The binder covers a mostly helical surface on its target, a segment of a Gag-pol polyprotein from Pentapetalae, where hydrophobic side chains lie among acidic ones. The binder is a nanobody, and residues are numbered sequentially along each chain, not by an antibody scheme.

Target sequence: MFALGNAMTKFNGLNYADWSEKIQFQLGVMNLDMALIMDEKPAAITEDSTEDEKALLEDWERSNRLSLNLMRMTMADNVKPSIPNTENAREFMKNIKKFLSNKFEMKDMGVFEKT

Starting nanobody: QVQLVESGGGLVQAGGSLRLSCAASGRPLVTYTVGWFRQAPGKEREIVGAIDVLRGITYYADSVRGRVTISRDYAQNTVYLQMNSLKPEDTAVYYCAAGPPIYGYIPTDPSSYAYWGQGTQVTVSS

Predicted structure:
Amino acid sequence: MFALGNAMTKFNGLNYADWSEKIQFQLGVMNLDMALIMDEKPAAITEDSTEDEKALLEDWERSNRLSLNLMRMTMADNVKPSIPNTENAREFMKNIKKFLSNKFEMKDMGVFEKT
Amino acid sequence: QVQLVESGGGLVQAGGSLRLSCAASGRPLVTYTVGWFRQAPGKEREIVGAIDVLRGITYYADSVRGRVTISRDYAQNTVYLQMNSLKPEDTAVYYCAAGPPIYGYIPTDPSSYAYWGQGTQVTVSS
């Protein structure tokens, strides 16, 4: 069986909507999408932290790490260097989306400057 | 083990509204699918609606569609059932239940839910 990342169409700089949907689907099936869905990382563990709070943070950290690995594995080599790196999966997804928006803005700016 | 406590039941006139709460302790509800069920006297327990708490995906039974809304509050570890336009047929004991999340699917059978509250009575008078 091939790794899931290896079976996917890679992010090529233009296919964000299709690529991100497939990323979210694969992570969701594996219950690894917590870090992409939750607004914020769970609170850091203290001596007062309950076992439930520790388990939640561990689940989030696993989701975050594996989400980043999957996203990086499914990016084309020529696009990857243009995406700002981060240790936060949700932030990395935003960086990928912003790359596409910046490409549109550069194209539109050229059209506006026809004069 | 997650413990569930329902509250907010009571007597309400037909056409009225009521909000039920399902407060959890022991485990975060964000790791569960939460279902609302009801049981009228002499009837089997039936689903009212459910929510995949993490993903916010909801299901509503046809008999209540358009009249109920399920919402969540992560900070209070609570799920709510807002019921509007209540009818005498809505009279029942209402239960919240928690079960494992299944991607792309919300279970409607009570047997899919492992943890149950004690229930809260809702009575709708005509």

The structures and the effects of all mutations are inferred from computer predictions, not measured.

What does V30I+Y103S do to the starting design, where V30 in CDR1 grazes target L56 and Y103 in CDR3 lies against target F25, G28 and V29? Computed binding goes down, and the candidate has no reliable placement. Serine probably cannot cover the hydrophobic patch as the ring does, though V30I may contribute.

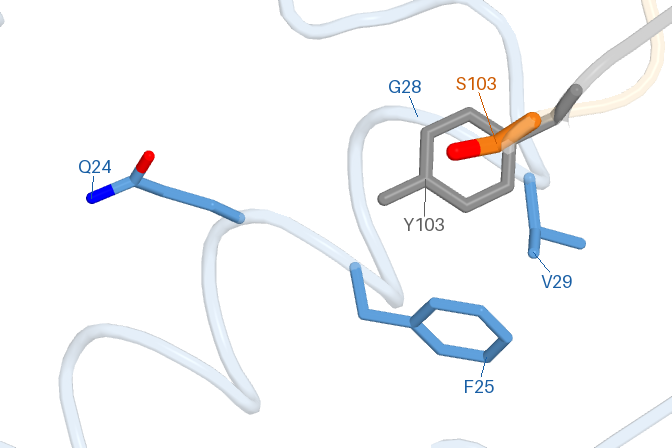
Y103S is shown with the old side chain gray, the new one orange, and target Q24, F25, G28 and V29 blue. Here and below, any dashes link polar atoms that lie close in one sampled model; the text follows the consensus of the predictions, so the two can differ.

How does P101L+Y103G fare, changing both that tyrosine and a CDR3 proline that brushes target N31? It is a poorer predicted binder than the start, which is kept. Its position on the target is uncertain, perhaps because losing proline and gaining glycine loosens the loop while removing the aromatic contact.

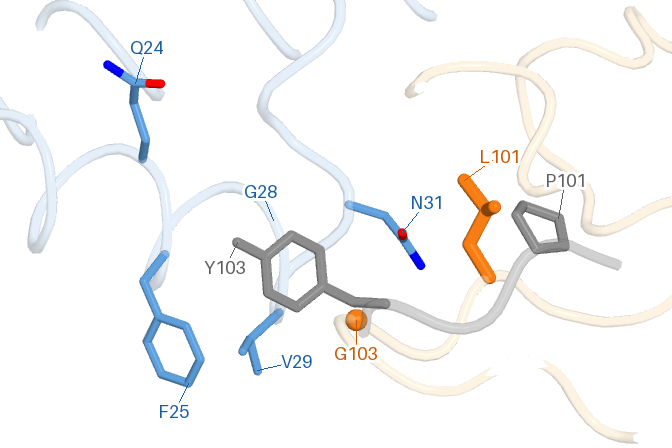
P101L+Y103G appears beside target Q24, F25, G28, V29 and N31.

In CDR1, R27 makes a backbone hydrogen bond to target D52, so what follows from R27Q? The predicted effect is positive, and this becomes the best design so far. Q27 only skims target D52 and A55, so the contacts do not explain the gain.

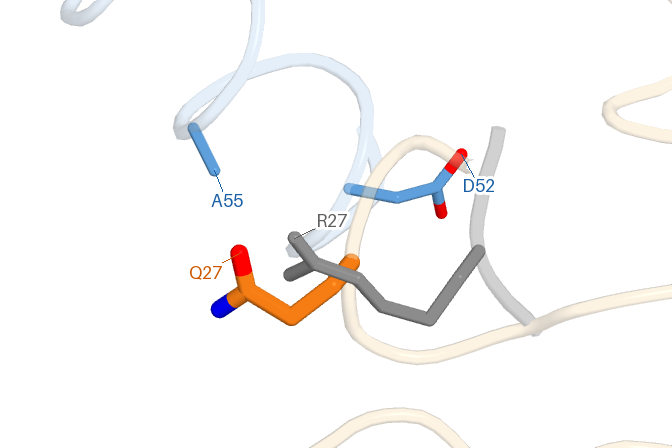
R27Q is shown with target D52 and A55.

With Q27 carried forward, what happens when Y103T puts threonine in place of the ring on target F25, G28 and V29? The modelled interaction gets much weaker, and no convincing complex forms. This lone mutation shows that position 103 matters, probably because a small polar side chain leaves the patch uncovered.

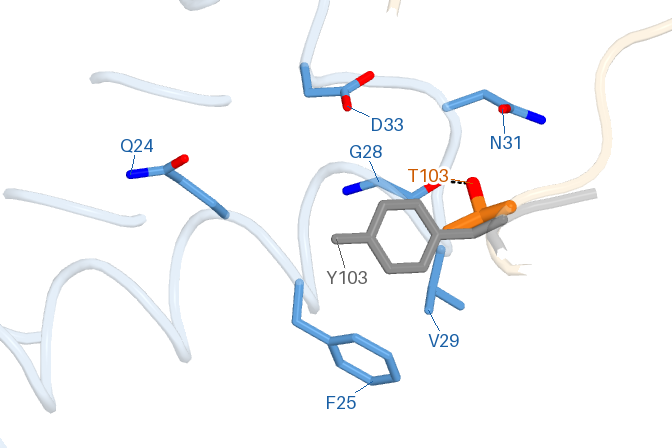
Y103T is drawn with nearby target residues, including F25, G28 and V29.

What about G26Y+L54M, where G26 in CDR1 lightly meets target E51 and D52, and L54 in CDR2 rests on target D33, M34 and I37? Computed binding falls sharply. The candidate cannot be placed with confidence, and either added bulk in CDR1 or the loss of leucine's branched shape could be responsible.

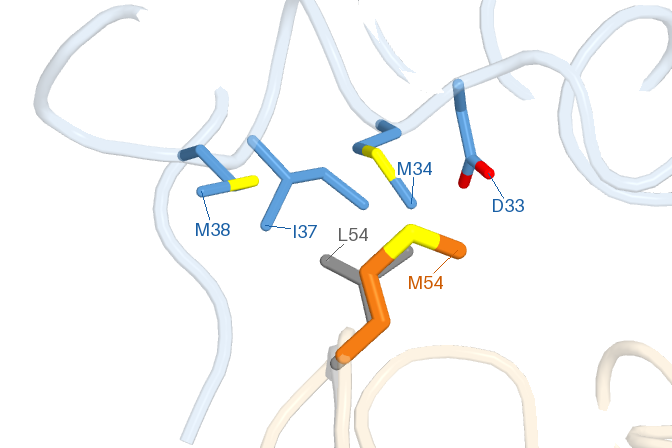
L54M appears with target D33, M34, I37 and M38.

Neither I57 in CDR2 nor P100 in CDR3 keeps steady contact with the target, so how does I57T+P100Q compare? It is a better predicted binder, and both mutations are kept. T57 still has no lasting contact, while Q100 grazes target N31 and the neighbouring P101 now packs against it. CDR3 may settle closer without P100, but neither mutation is tested alone.

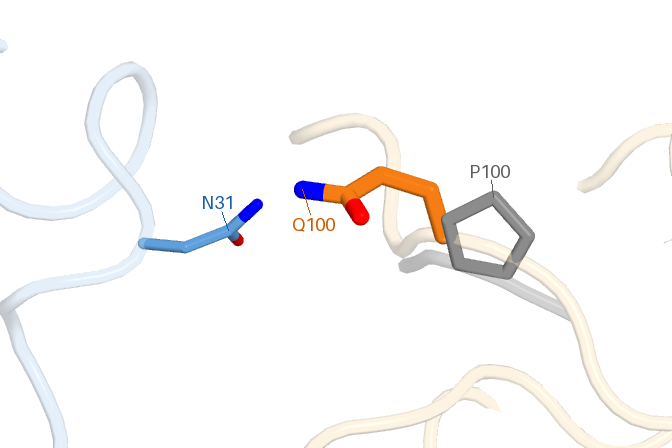
P100Q is shown near target N31.

What comes of G26H+T31V in CDR1, where G26 skims target E51 and D52, and T31 skims target M34 and D59? The modelled interaction gets stronger, making this the best design so far. H26 lies against target E51 and hydrogen bonds to it, while V31 packs against target D59. Histidine can donate a hydrogen bond to a carboxylate, which plausibly helps, although either mutation could supply the gain.

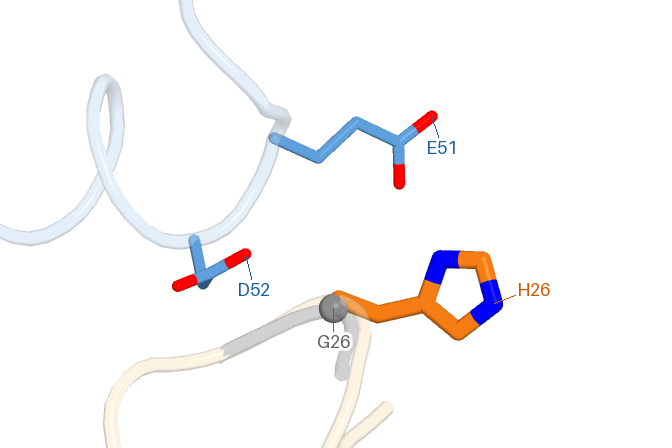
G26H is drawn beside target E51 and D52.

In CDR1, P28 sits on target D52 and L56, and V31 on target D59, so what is the effect of P28A+V31A? The predicted effect is strongly negative. A28 keeps only target D52, and A31 just brushes target L56. Binder V2, H26 and V30 find new contacts, but H26 and R55 lose their hydrogen bonds to target E51 and G28 respectively, and L54 leaves target D33. The smaller side chains seem to unsettle the fit beyond their own loop.

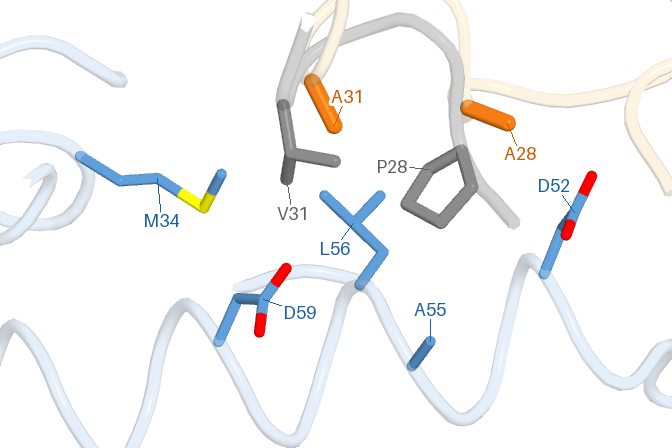
P28A+V31A appears with target M34, D52, A55, L56 and D59.

R55 in CDR2 forms a salt bridge with target D33, hydrogen bonds to target N31 and the G28 backbone, and leans on target I37. P101 meets target N31 through packing and a backbone hydrogen bond. What does R55H+P101I do? Computed binding drops steeply, leaving no dependable pose. Histidine is shorter than arginine and mostly neutral, so it probably cannot sustain that network, though P101I may also hurt.

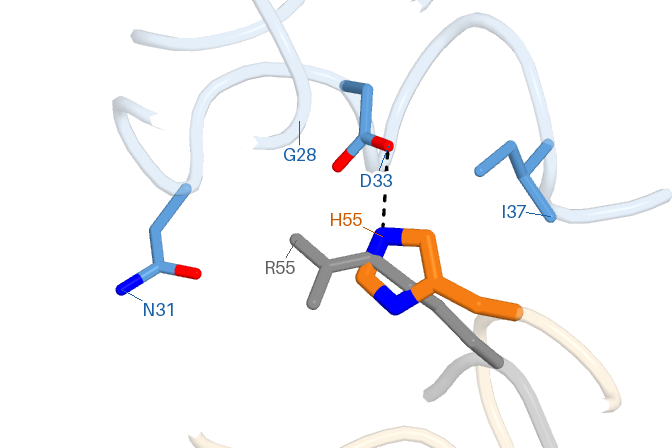
R55H is shown with target G28, N31, D33 and I37.

How does Y103M fare, offering a flexible hydrophobic chain where tyrosine covers target F25, G28 and V29? The candidate is a far poorer predicted binder, with no settled position. Hydrophobicity alone appears insufficient, and the patch may need the broad, flat face of a ring.

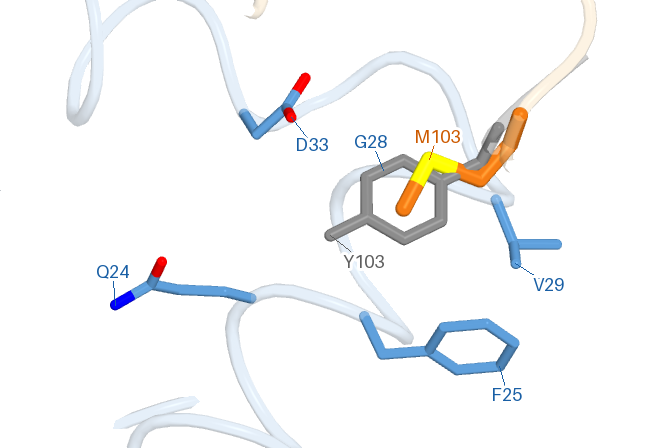
Y103M is drawn among target Q24, F25, G28, V29 and D33.

Binder V30 makes only glancing contact with target M34 and L56, so what happens with the larger side chain of V30Y? The modelled interaction becomes much weaker. Y30 packs against target M34, L56 and D59 and hydrogen bonds to the last, but the nanobody shifts. Framework N77 gains packing on target D52, while H26 loses its bond to target E51 and P28 leaves target D52 and L56. The local gains apparently cost more elsewhere.

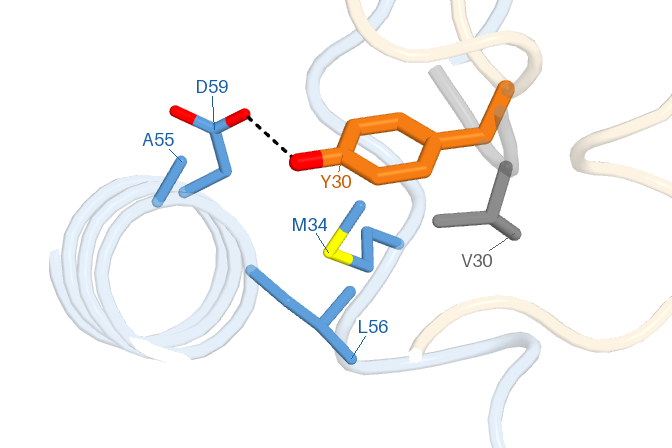
V30Y appears beside target M34, A55, L56 and D59.

What results from H26G+Y103F, which removes the histidine bonded to target E51 and the hydroxyl of the ring on target F25, G28 and V29? Computed binding goes down a long way. F103 keeps the ring's packing, but G26 merely grazes target E51 and D52. Also lost are the packing of V31 on target D59 and of P101 on target N31, and N77's hydrogen bond to target D52. The missing histidine is a plausible cause, though the hydroxyl may matter too.

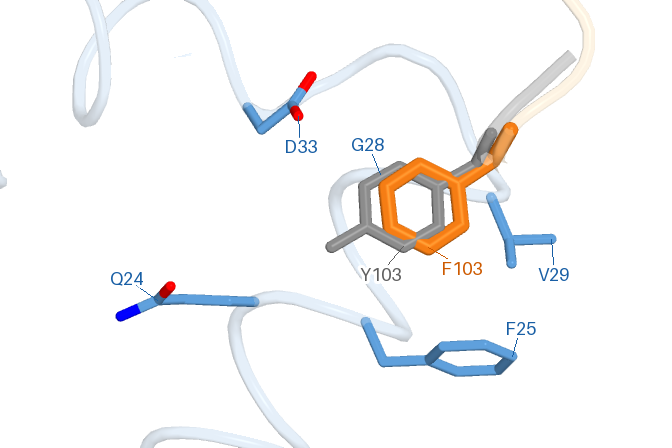
Y103F is shown with target Q24, F25, G28, V29 and D33.

And what of P28L+Y103H, replacing the proline on target D52 and L56 and the tyrosine on target F25, G28 and V29? The predicted effect is large and negative, and the binding arrangement is unclear. A smaller, more polar ring may suit the patch badly, and leucine may fail to hold CDR1 in shape.

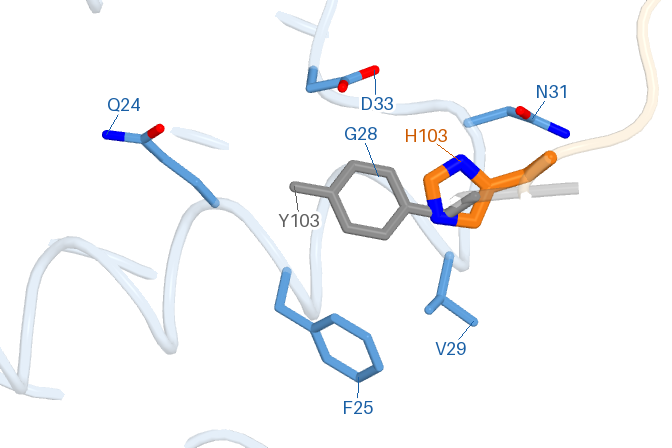
Y103H is drawn with target residues including F25, G28 and V29.

How does H26Y+Y103T compare, changing the partner of target E51 along with the ring over target F25, G28 and V29? It is a much poorer predicted binder and lacks a trustworthy pose. Y103T was already very damaging alone, so little can be inferred about H26Y.

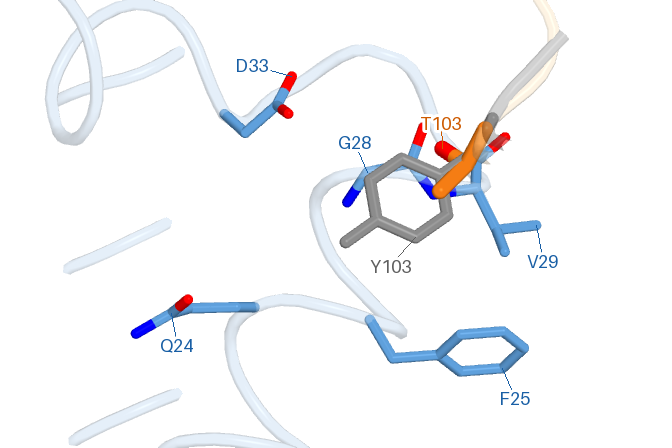
Y103T is laid onto the earlier design's pose, near target Q24, F25, G28, V29 and D33.

With L54 against target D33, M34 and I37, and P101 against target N31, what does L54I+P101D bring? The modelled interaction weakens greatly, and no clear placement emerges. Aspartate adds negative charge near an acidic surface, and isoleucine branches closer to the backbone than leucine, so either might spoil the fit.

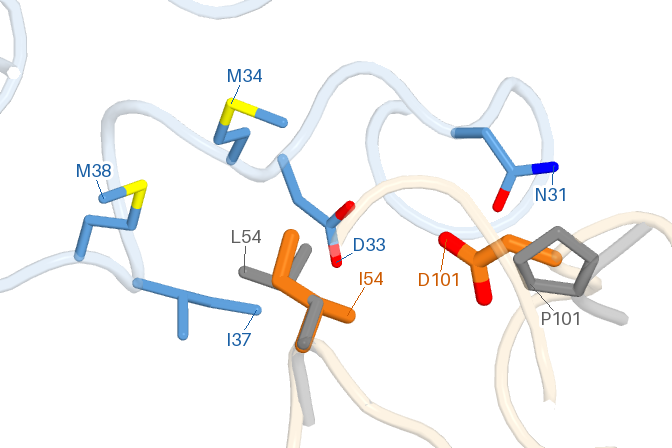
L54I+P101D is overlaid on the earlier design's pose, with target N31, D33, M34, I37 and M38.

What happens when P28V+P101L replaces the proline on target D52 and L56 and the proline on target N31? Computed binding goes down. V28 retains only target D52, and L101 scarcely reaches target N31. H26 loses its hydrogen bond to target E51, while V31 and L54 stop packing on target D59 and D33 respectively. The rigid prolines may help position their loops.

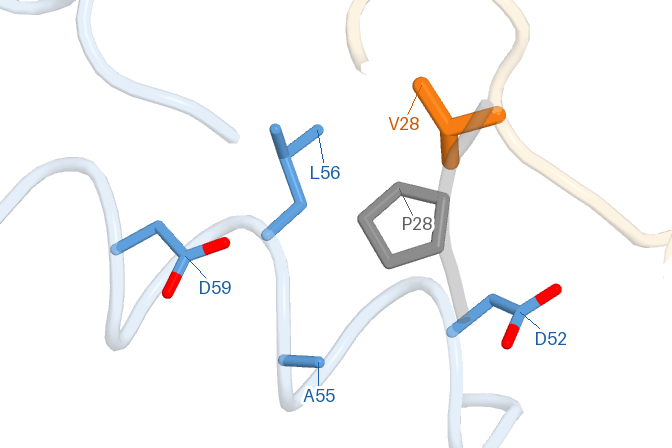
P28V appears with target D52, A55, L56 and D59.

The best design overall carries G26H+R27Q+T31V+I57T+P100Q. It is a far better predicted binder than the start, and its interface is modelled with moderate confidence.

Final nanobody: QVQLVESGGGLVQAGGSLRLSCAASHQPLVVYTVGWFRQAPGKEREIVGAIDVLRGTTYYADSVRGRVTISRDYAQNTVYLQMNSLKPEDTAVYYCAAGQPIYGYIPTDPSSYAYWGQGTQVTVSS

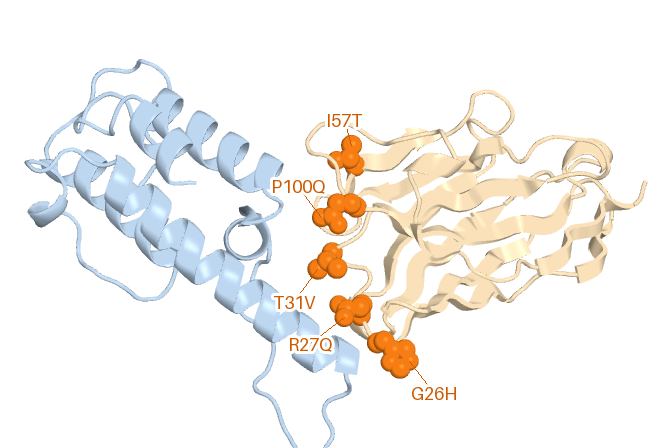
The whole final complex is shown with the target pale blue, the binder pale orange, and side chains that differ from the start as orange spheres.

For this target, the predictions favor a binder with tyrosine at 103 over target F25, G28 and V29, leucine at 54 against target M34 and I37, and arginine at 55 to pair with target D33 and donate hydrogen bonds nearby. They also favor proline at 101 beside target N31. Along the acidic helix, the preferred design has hydrogen bonding side chains, H26 for target E51 and N77 for target D52, and compact packing ones, P28 for target D52 and L56 and V31 for target D59. Q27, T57 and Q100 accompany these with little or no direct contact.

The predictions argue against small or non-aromatic residues at 103 and a bulky tyrosine at 30. Less certainly, since these mutations come in pairs, they argue against replacing P28, L54, R55 or P101. A new contact is expected to help only if the rest of the interface stays in place.